The target is a virulence-associated protein from Xenorhabdus.

Target sequence: MTKRMPPHPECYISEEMVHLNMSLKELAQAMDVSPSTIWQLVEGRVAVTPAMAVRLSIALGSTAEMWLRLQEAYTAAIEK

Starting nanobody, numbered sequentially along the chain: QVQLVETGGGLVQPGGSLKLSCAASGSISSLYSVGWYRQAPGKQRELVATMILESITYSEDSVKGRFTISRDNAKNTVYLQMNSLKPEDTAVYYCNARPSPYDRREYWGQGTQVTVSS

Predicted starting complex, target first:
């Protein structure tokens, strides 16, 4: 049995960037945010907020609800 | 646990070049991200350059075009090639690694001094 926590939401973001061959600058442009903001997000230095979840869904797909659910699952796991 | 040791710092004239090395105590191919930060006297530690999942790179605007992060997985070493150095690049440079996407633990080296002065 593995006692592994769920990945940070940023892991899903960075993995999708690799899959789509998308640079940090390209994602920043698609989300209309600064490259610094994307770096902070993909390194887990800031949480996925509702506003950011909407921007992620537009840029990378899925839904804002799914991006928020990933953040909530991670937050709940670290609070146990 | 990852141990990081920086080398390659020193005194260099403006316009000069240095290549910093960061030797890791384990395989770097499995690390989520690696990067270089710096801290000048009286200032907060700031990002210089980072590499995520071996392909996603980001660098601060002040060093873009002048500094290049790279890695050699066989030698478990991360590099920072620093070109066109300026006095404002004077700082202690730290290697940083975040080994896992499953938590936010990160590890730091002890730092190496870079001084850019004529």
């Amino acid at each position: 049995m593995t006692k592994r926590m769920p990945p940070h939401p940023e892991c899903y973001i960075s993995e999708e960037m690799v899959h789509l061959n998308m640079s940090l600058k390209e994602l920043a442009q698609a989300m209309d945010v600064s490259p610094s903001t994307i770096w902070q997000l993909v390194e887990g230095r800031v949480a996925v907020t509702p506003a950011m979840a909407v921007r992620l869904s537009i840029a990378l797909g899925s839904t804002a609800e799914m991006w928020l659910r990933l953040q909530e699952a991670y937050t709940a796991a670290i609070e146990k | 646990q990852v141990q990081l040791v920086e080398t390659g710092g020193g005194l260099v004239q403006p316009g000069g070049s240095l290549k910093l090395s960061c030797a890791a105590s384990g395989s770097i191919s499995s690390l989520y991200s690696v990067g270089w930060y710096r801290q000048a006297p009286g200032k907060q530690r700031e990002l210089v350059a980072t590499m995520i999942l071996e392909s996603i790179t980001y660098s601060e605007d002040s060093v873009k075009g002048r500094f290049t992060i790279s890695r050699d997985n066989a030698k478990n070493t991360v590099y920072l090639q620093m070109n066109s150095l300026k006095p404002e690049d004077t700082a202690v440079y730290y290697c940083n690694a975040r080994p896992s996407p499953y938590d936010r633990r990160e590890y730091w080296g002890q730092g190496t001094q870079v001084t850019v002065s004529s």

Nothing here was measured: all structures and effects on binding are computed predictions.

## Step 1: Ile56Thr

How is Ile56Thr expected to change binding? It is likely much impaired. In the binder's CDR2, Ile56 rests against target Ser14, Met17, Val18 and Leu24, whereas the variant cannot be placed reliably. Smaller, polar threonine probably suits this largely hydrophobic patch poorly. The starting design remains the running best.

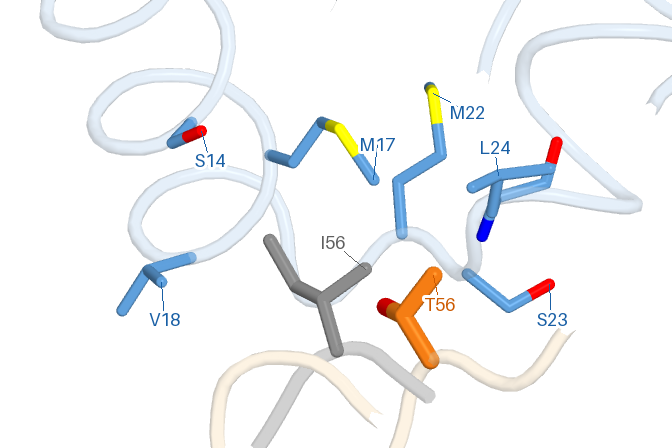
Ile56Thr, with the old side chain gray, the new one orange, and target residues including Met17, Val18 and Leu24 blue. These views use one predicted model apiece and draw its polar contacts as dashes; the description keeps to bonds found in a majority of the models.

## Step 2: Arg104Lys

Might Arg104Lys be expected to bind more poorly? No, predicted binding is similar. Both CDR3 side chains hydrogen-bond to the backbone of target Gly44, and lysine adds a salt bridge to Glu10 and contact with Tyr74. Either long, positive residue seems to serve, and Arg104 stays.

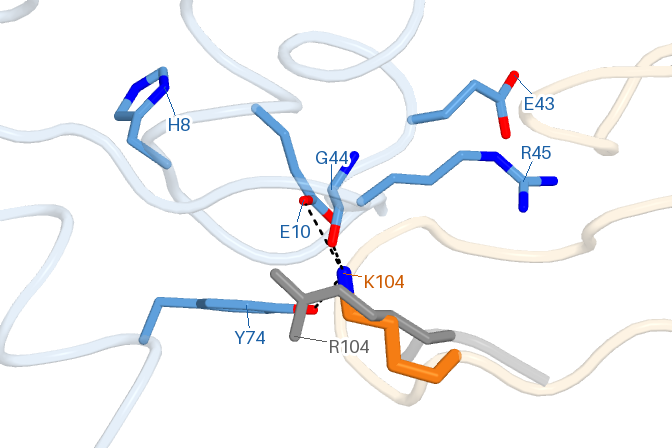
Arg104Lys with target Glu10, Gly44 and Tyr74.

## Step 3: Leu31Phe and Asp103Ser

Do Leu31Phe and Asp103Ser make a stronger or weaker predicted binder? A stronger one, and both carry forward. Neither residue at CDR1 position 31 holds a lasting contact, and both at CDR3 position 103 only graze target His8. Elsewhere, binder Tyr32 gains contact with target Cys11 and binder Arg104 hydrogen-bonds to His8, though binder Lys64 nears the like-charged target Lys25. The loops may settle better, but neither substitution can be credited alone.

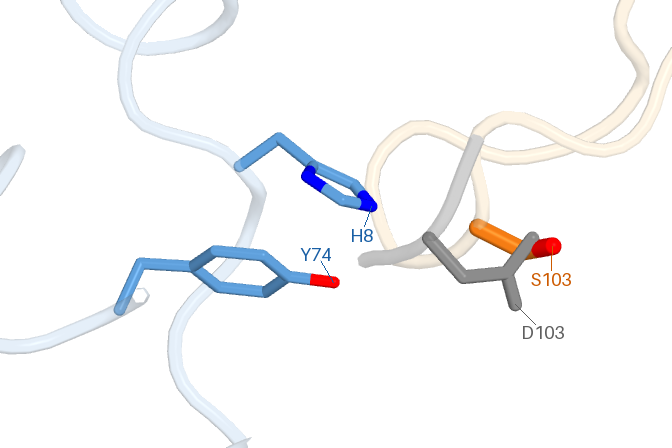
Asp103Ser with target His8 and Tyr74.

## Step 4: Tyr32Phe and Tyr102Ala

Is less affinity predicted with Tyr32Phe and Tyr102Ala? Yes, far less, and both are dropped. Binder Tyr32 hydrogen-bonds to target Ser14 and the backbones of Glu10 and Val42, while binder Tyr102 lies against target Met5, Pro6 and Pro7. The variant has no dependable modelled position. Losing the first tyrosine's hydroxyl or the second's ring could be responsible.

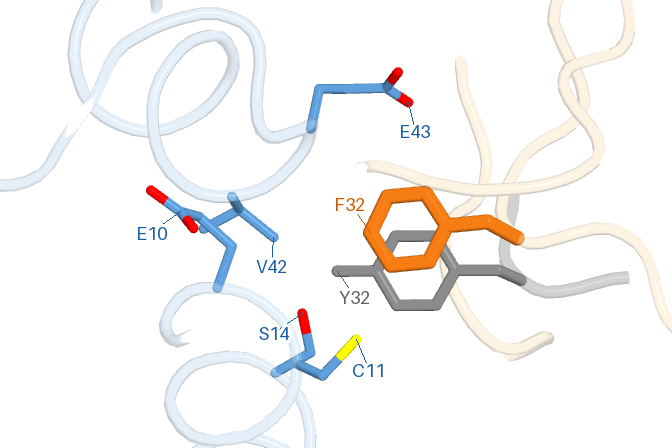
Tyr32Phe with target Glu10, Ser14 and Val42.

## Step 5: Pro101Ser and Glu106Gln

Are Pro101Ser and Glu106Gln predicted to strengthen binding? Yes, and both join the running best. In CDR3, Ser101 keeps proline's backbone hydrogen bond to target His8 and its contact with Cys11. Neutral Gln106 gives up a salt bridge to target Arg45, only brushing it and Glu43. These contacts do not explain the gain.

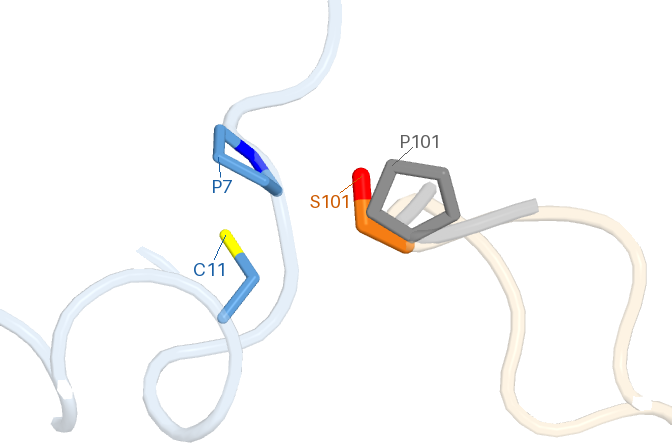
Pro101Ser with target Pro7 and Cys11.

## Step 6: Ser101Asn and Tyr102Trp

What is the expected effect of Ser101Asn with Tyr102Trp? Binding is likely much impaired, so neither stays. Binder Ser101 meets target His8 and Cys11, and binder Tyr102 covers target Met5 through Pro7, but the variant's placement is uncertain. The larger side chains may crowd this stretch.

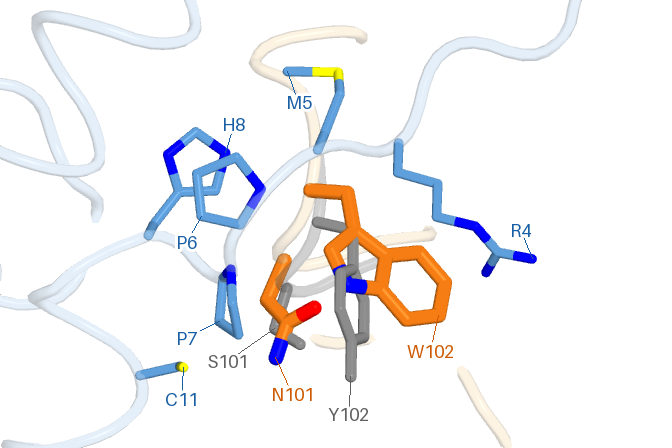
Ser101Asn and Tyr102Trp with target Met5, Pro6, Pro7, His8 and Cys11.

## Step 7: Tyr58Asn

Might Tyr58Asn be expected to weaken binding? Yes, greatly, and Tyr58 stays. Its CDR2 ring spans target Leu24, Pro35, Ser36 and Trp39, while asparagine reaches only Leu24 and Trp39. Binder Ile52 gains contact with target Val42, but binder Ser33 and Arg98 lose their bonds to target Glu43, as does framework Tyr37 to target Arg45. The broad ring probably steadies the wider interface.

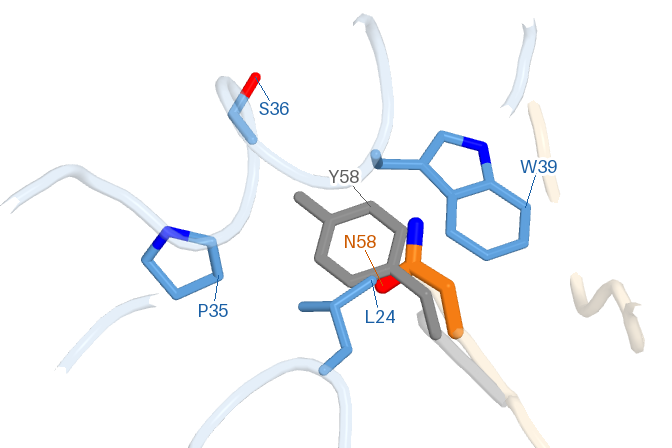
Tyr58Asn with target Leu24, Pro35, Ser36 and Trp39.

## Step 8: Thr57Glu and Pro99Leu

Which describes the variant with Thr57Glu and Pro99Leu, stronger or weaker? It is modelled as stronger, and becomes the running best. CDR2 position 57 only skims target Leu24 before and after, and CDR3 position 99 forms no lasting contact. Binder Tyr32 even loses its hydrogen bond to the backbone of target Glu10, so the contacts leave the gain unexplained.

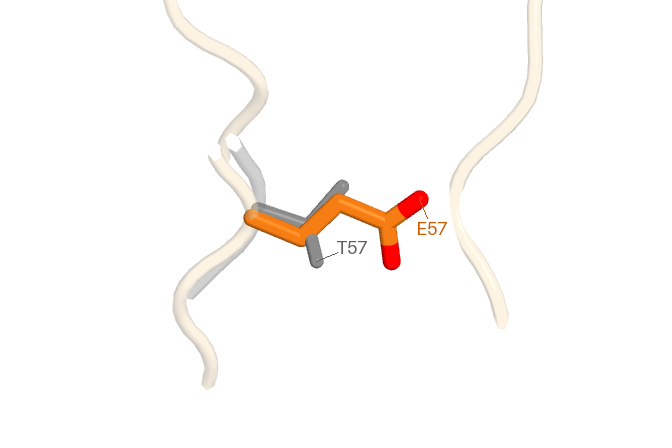
Thr57Glu, with no target residue close enough to draw.

## Step 9: Ser55His and Ser103Phe

Do Ser55His and Ser103Phe leave less predicted affinity? Yes, much less, and neither is kept. In CDR2, His55 presses against target Val18 and Asn21, where serine only grazed Val18. Binder Phe103 merely brushes target Thr2 and His8. Binder Ile52 gains contact with target Glu43, but binder Ile56 loses target Val18 and binder Ser101 loses its backbone bond to His8. Added bulk may displace useful neighbours.

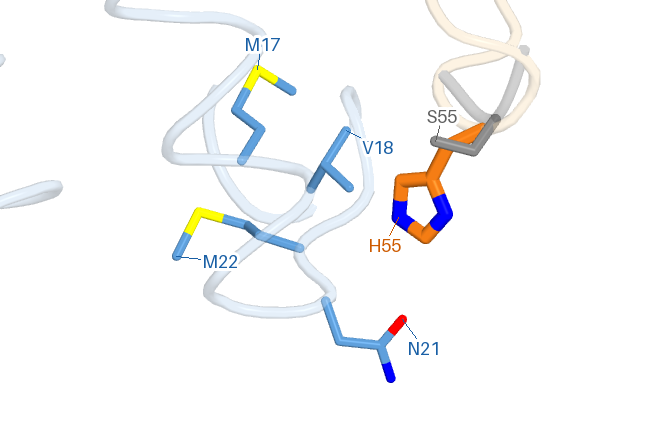
Ser55His with target Val18 and Asn21.

## Step 10: Ser101Pro and Gln106Glu

Is stronger binding predicted with Ser101Pro and Gln106Glu? No, it appears far weaker, and both are discarded. Binder Pro101 keeps the contacts with target His8 and Cys11, binder Glu106 restores the salt bridge to target Arg45, and binder Ile52 gains target Val42. The contacts do not account for the loss, but this reversal agrees with step 5.

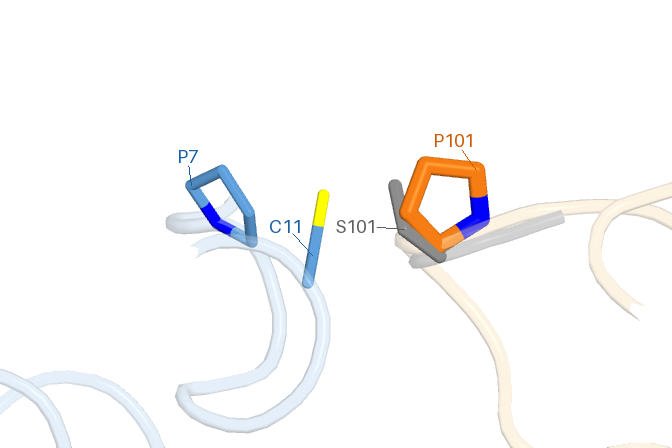
Ser101Pro with target Pro7 and Cys11.

## Step 11: Glu54Gly

How is Glu54Gly expected to affect binding? It likely improves, and Gly54 carries forward. Neither CDR2 residue makes lasting contact with the target. Glycine may ease the loop's turn, or removing a negative charge may help near acidic target residues such as Glu15.

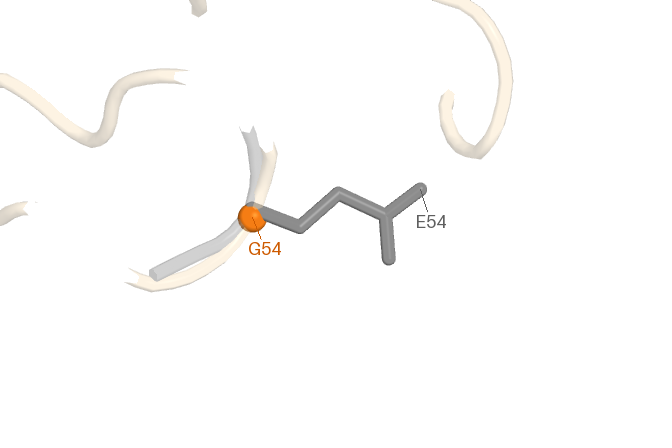
Glu54Gly, with no target residue near enough to show.

## Step 12: Tyr102Leu and Arg104Leu

Might Tyr102Leu and Arg104Leu be expected to bind more poorly? Yes, far more poorly, so both are dropped. Binder Leu102 keeps target Pro7 but loses Pro6. Binder Leu104 still touches target His8, but lacks arginine's hydrogen bond to it, contact with Gly44 and salt bridge to Glu10. Binder Ser101's backbone bond to His8 and binder Tyr32's contact with target Glu43 also vanish. Leucines apparently cannot replace the ring and charge together.

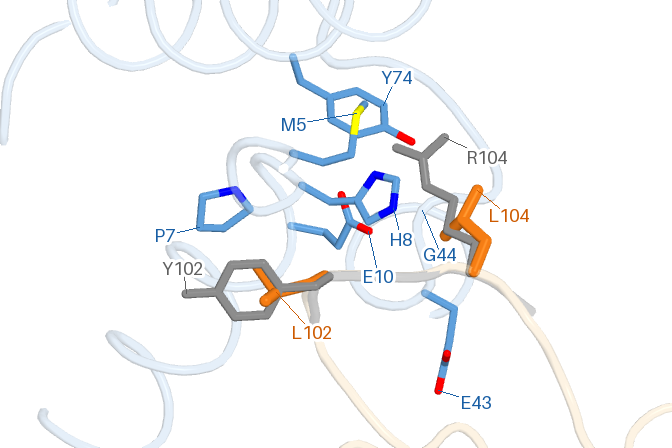
Tyr102Leu and Arg104Leu with target Pro7, His8, Glu10 and Gly44.

## Step 13: Ser103Asp and Gln106Glu

Do Ser103Asp and Gln106Glu give a stronger or weaker predicted binder? A weaker one, and the running best stands. Binder position 103 still only grazes target His8, while binder Glu106 regains the salt bridge to target Arg45. Contact with target Glu43 passes from binder Tyr32 to Ile52. Extra negative charge may be unwelcome near target Glu10 and Glu43, though neither substitution is tested alone.

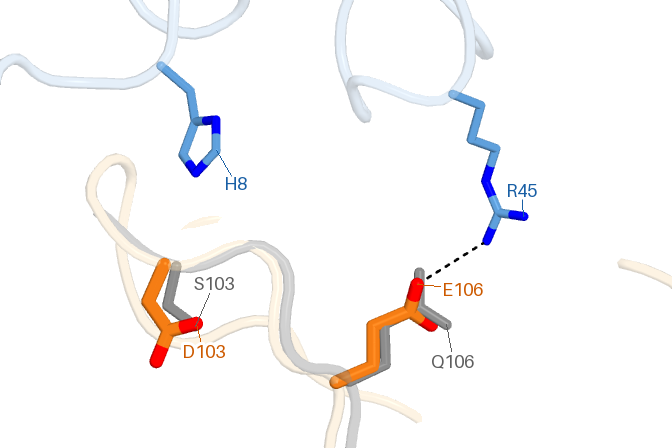
Ser103Asp and Gln106Glu with target His8 and Arg45.

## Step 14: Ile52Leu and Glu57Trp

Is less affinity expected with Ile52Leu and Glu57Trp? Yes, far less, and neither is retained. These CDR2 positions go from glancing contacts to close ones: Leu52 with target Ser14 and Val42, Trp57 with target Met17, Leu24, Trp39 and Val42. Binder Thr50 gains target Trp39, and binder Asp61 pairs with target Lys25. However, binder Tyr32 and Ser33 lose target Glu43, and binder Tyr37 switches its hydrogen bond from target Arg45 to Glu43. The new contacts seem to shift the binder unfavorably.

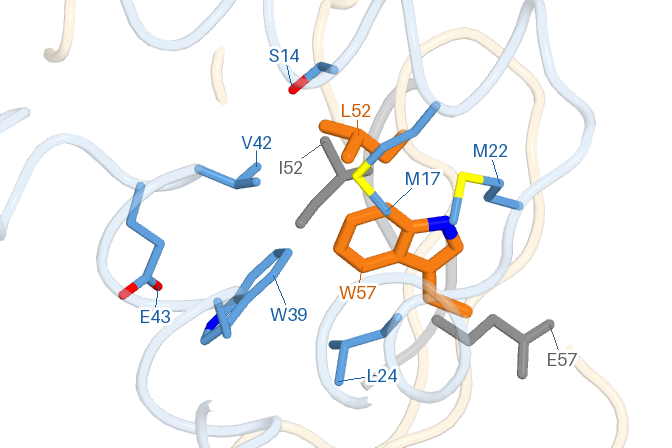
Ile52Leu and Glu57Trp with target Ser14, Met17, Leu24, Trp39 and Val42.

## Step 15: Arg98Ser and Ser103Lys

Are Arg98Ser and Ser103Lys predicted to bind more strongly? No, much more weakly, and both are dropped. CDR3's Arg98 forms salt bridges with target Glu10 and Glu43, whereas neither new residue holds any contact. Binder Ser101 loses target His8 and Cys11, and binder Tyr102 trades target Pro7 for Ala77. Binder Tyr32 and Ile52 gain target Val42 and Glu43, respectively. Positive charge at 103 apparently cannot replace it at 98.

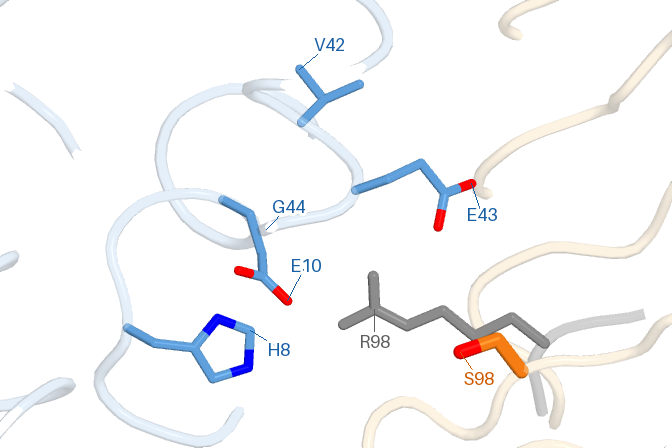
Arg98Ser with target Glu10 and Glu43.

## Step 16: Thr50Ile and Ile56Ser

What effect is expected from Thr50Ile with Ile56Ser? Binding is likely much impaired, with no reliable modelled arrangement, and neither stays. In CDR2, Thr50 only skims target Trp39 and Glu43, while Ile56 covers the target patch around Met17. Step 1 suggests that a small, polar residue at 56 could suffice to explain the loss.

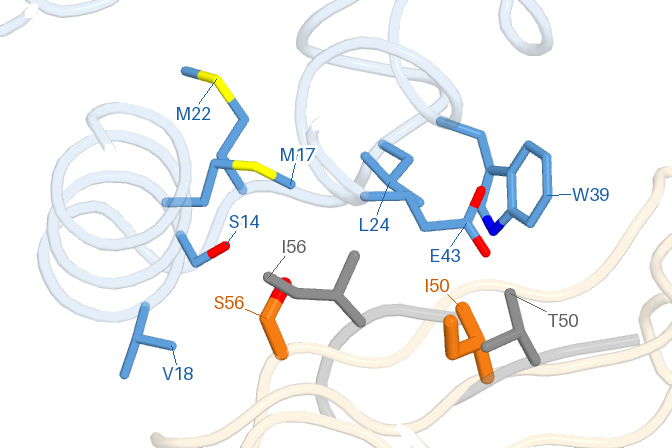
Thr50Ile and Ile56Ser with target Met17, Val18, Leu24, Trp39 and Glu43.

## What the predictions favor

The overall best comes from step 11 and carries Leu31Phe, Glu54Gly, Thr57Glu, Pro99Leu, Pro101Ser, Asp103Ser and Glu106Gln. It is predicted to bind far better than the start, with a confidently modelled interface.

Final sequence: QVQLVETGGGLVQPGGSLKLSCAASGSISSFYSVGWYRQAPGKQRELVATMILGSIEYSEDSVKGRFTISRDNAKNTVYLQMNSLKPEDTAVYYCNARLSSYSRRQYWGQGTQVTVSS

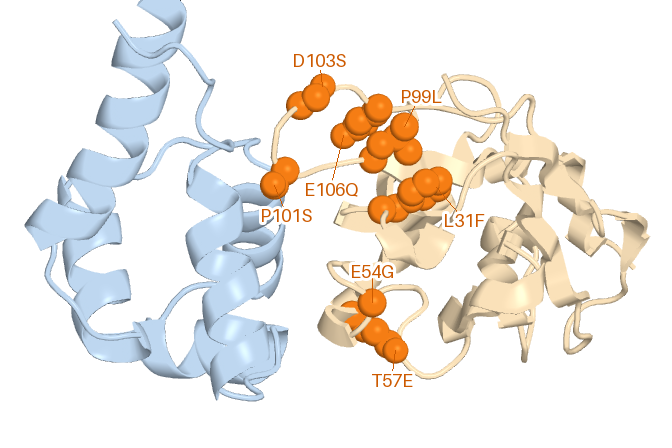
The final complex, target pale blue and binder pale orange, with side chains that differ from the start as orange spheres.

The predictions favor hydrophobic cover for the target's helices: binder Ile56 against Met17, Val18 and Leu24, and the Tyr58 ring against Pro35 and Trp39. Single substitutions support both. Binder Leu47 and Leu53 add cover but are untested.

Target Glu10 and Glu43 appear to want long, positive partners, supplied by binder Arg98 and by arginine or lysine at 104. Binder Tyr32, Ser33 and Tyr37 hydrogen-bond to target Ser14, Glu43 and Arg45, respectively. Binder Ser101 holds the backbone of target His8, and binder Tyr102 lies against target Pro6 and Pro7. Support for positions 32, 98, 101 and 102 comes from paired substitutions.

The gains come mostly at the margins, favoring glycine at binder position 54 and, less certainly, neutral residues at 103 and 106. The predictions discourage small, polar residues at 56 or 58, added bulk at 55, 57 or 101 to 103 in the pairs tried, and new contacts that cost established ones.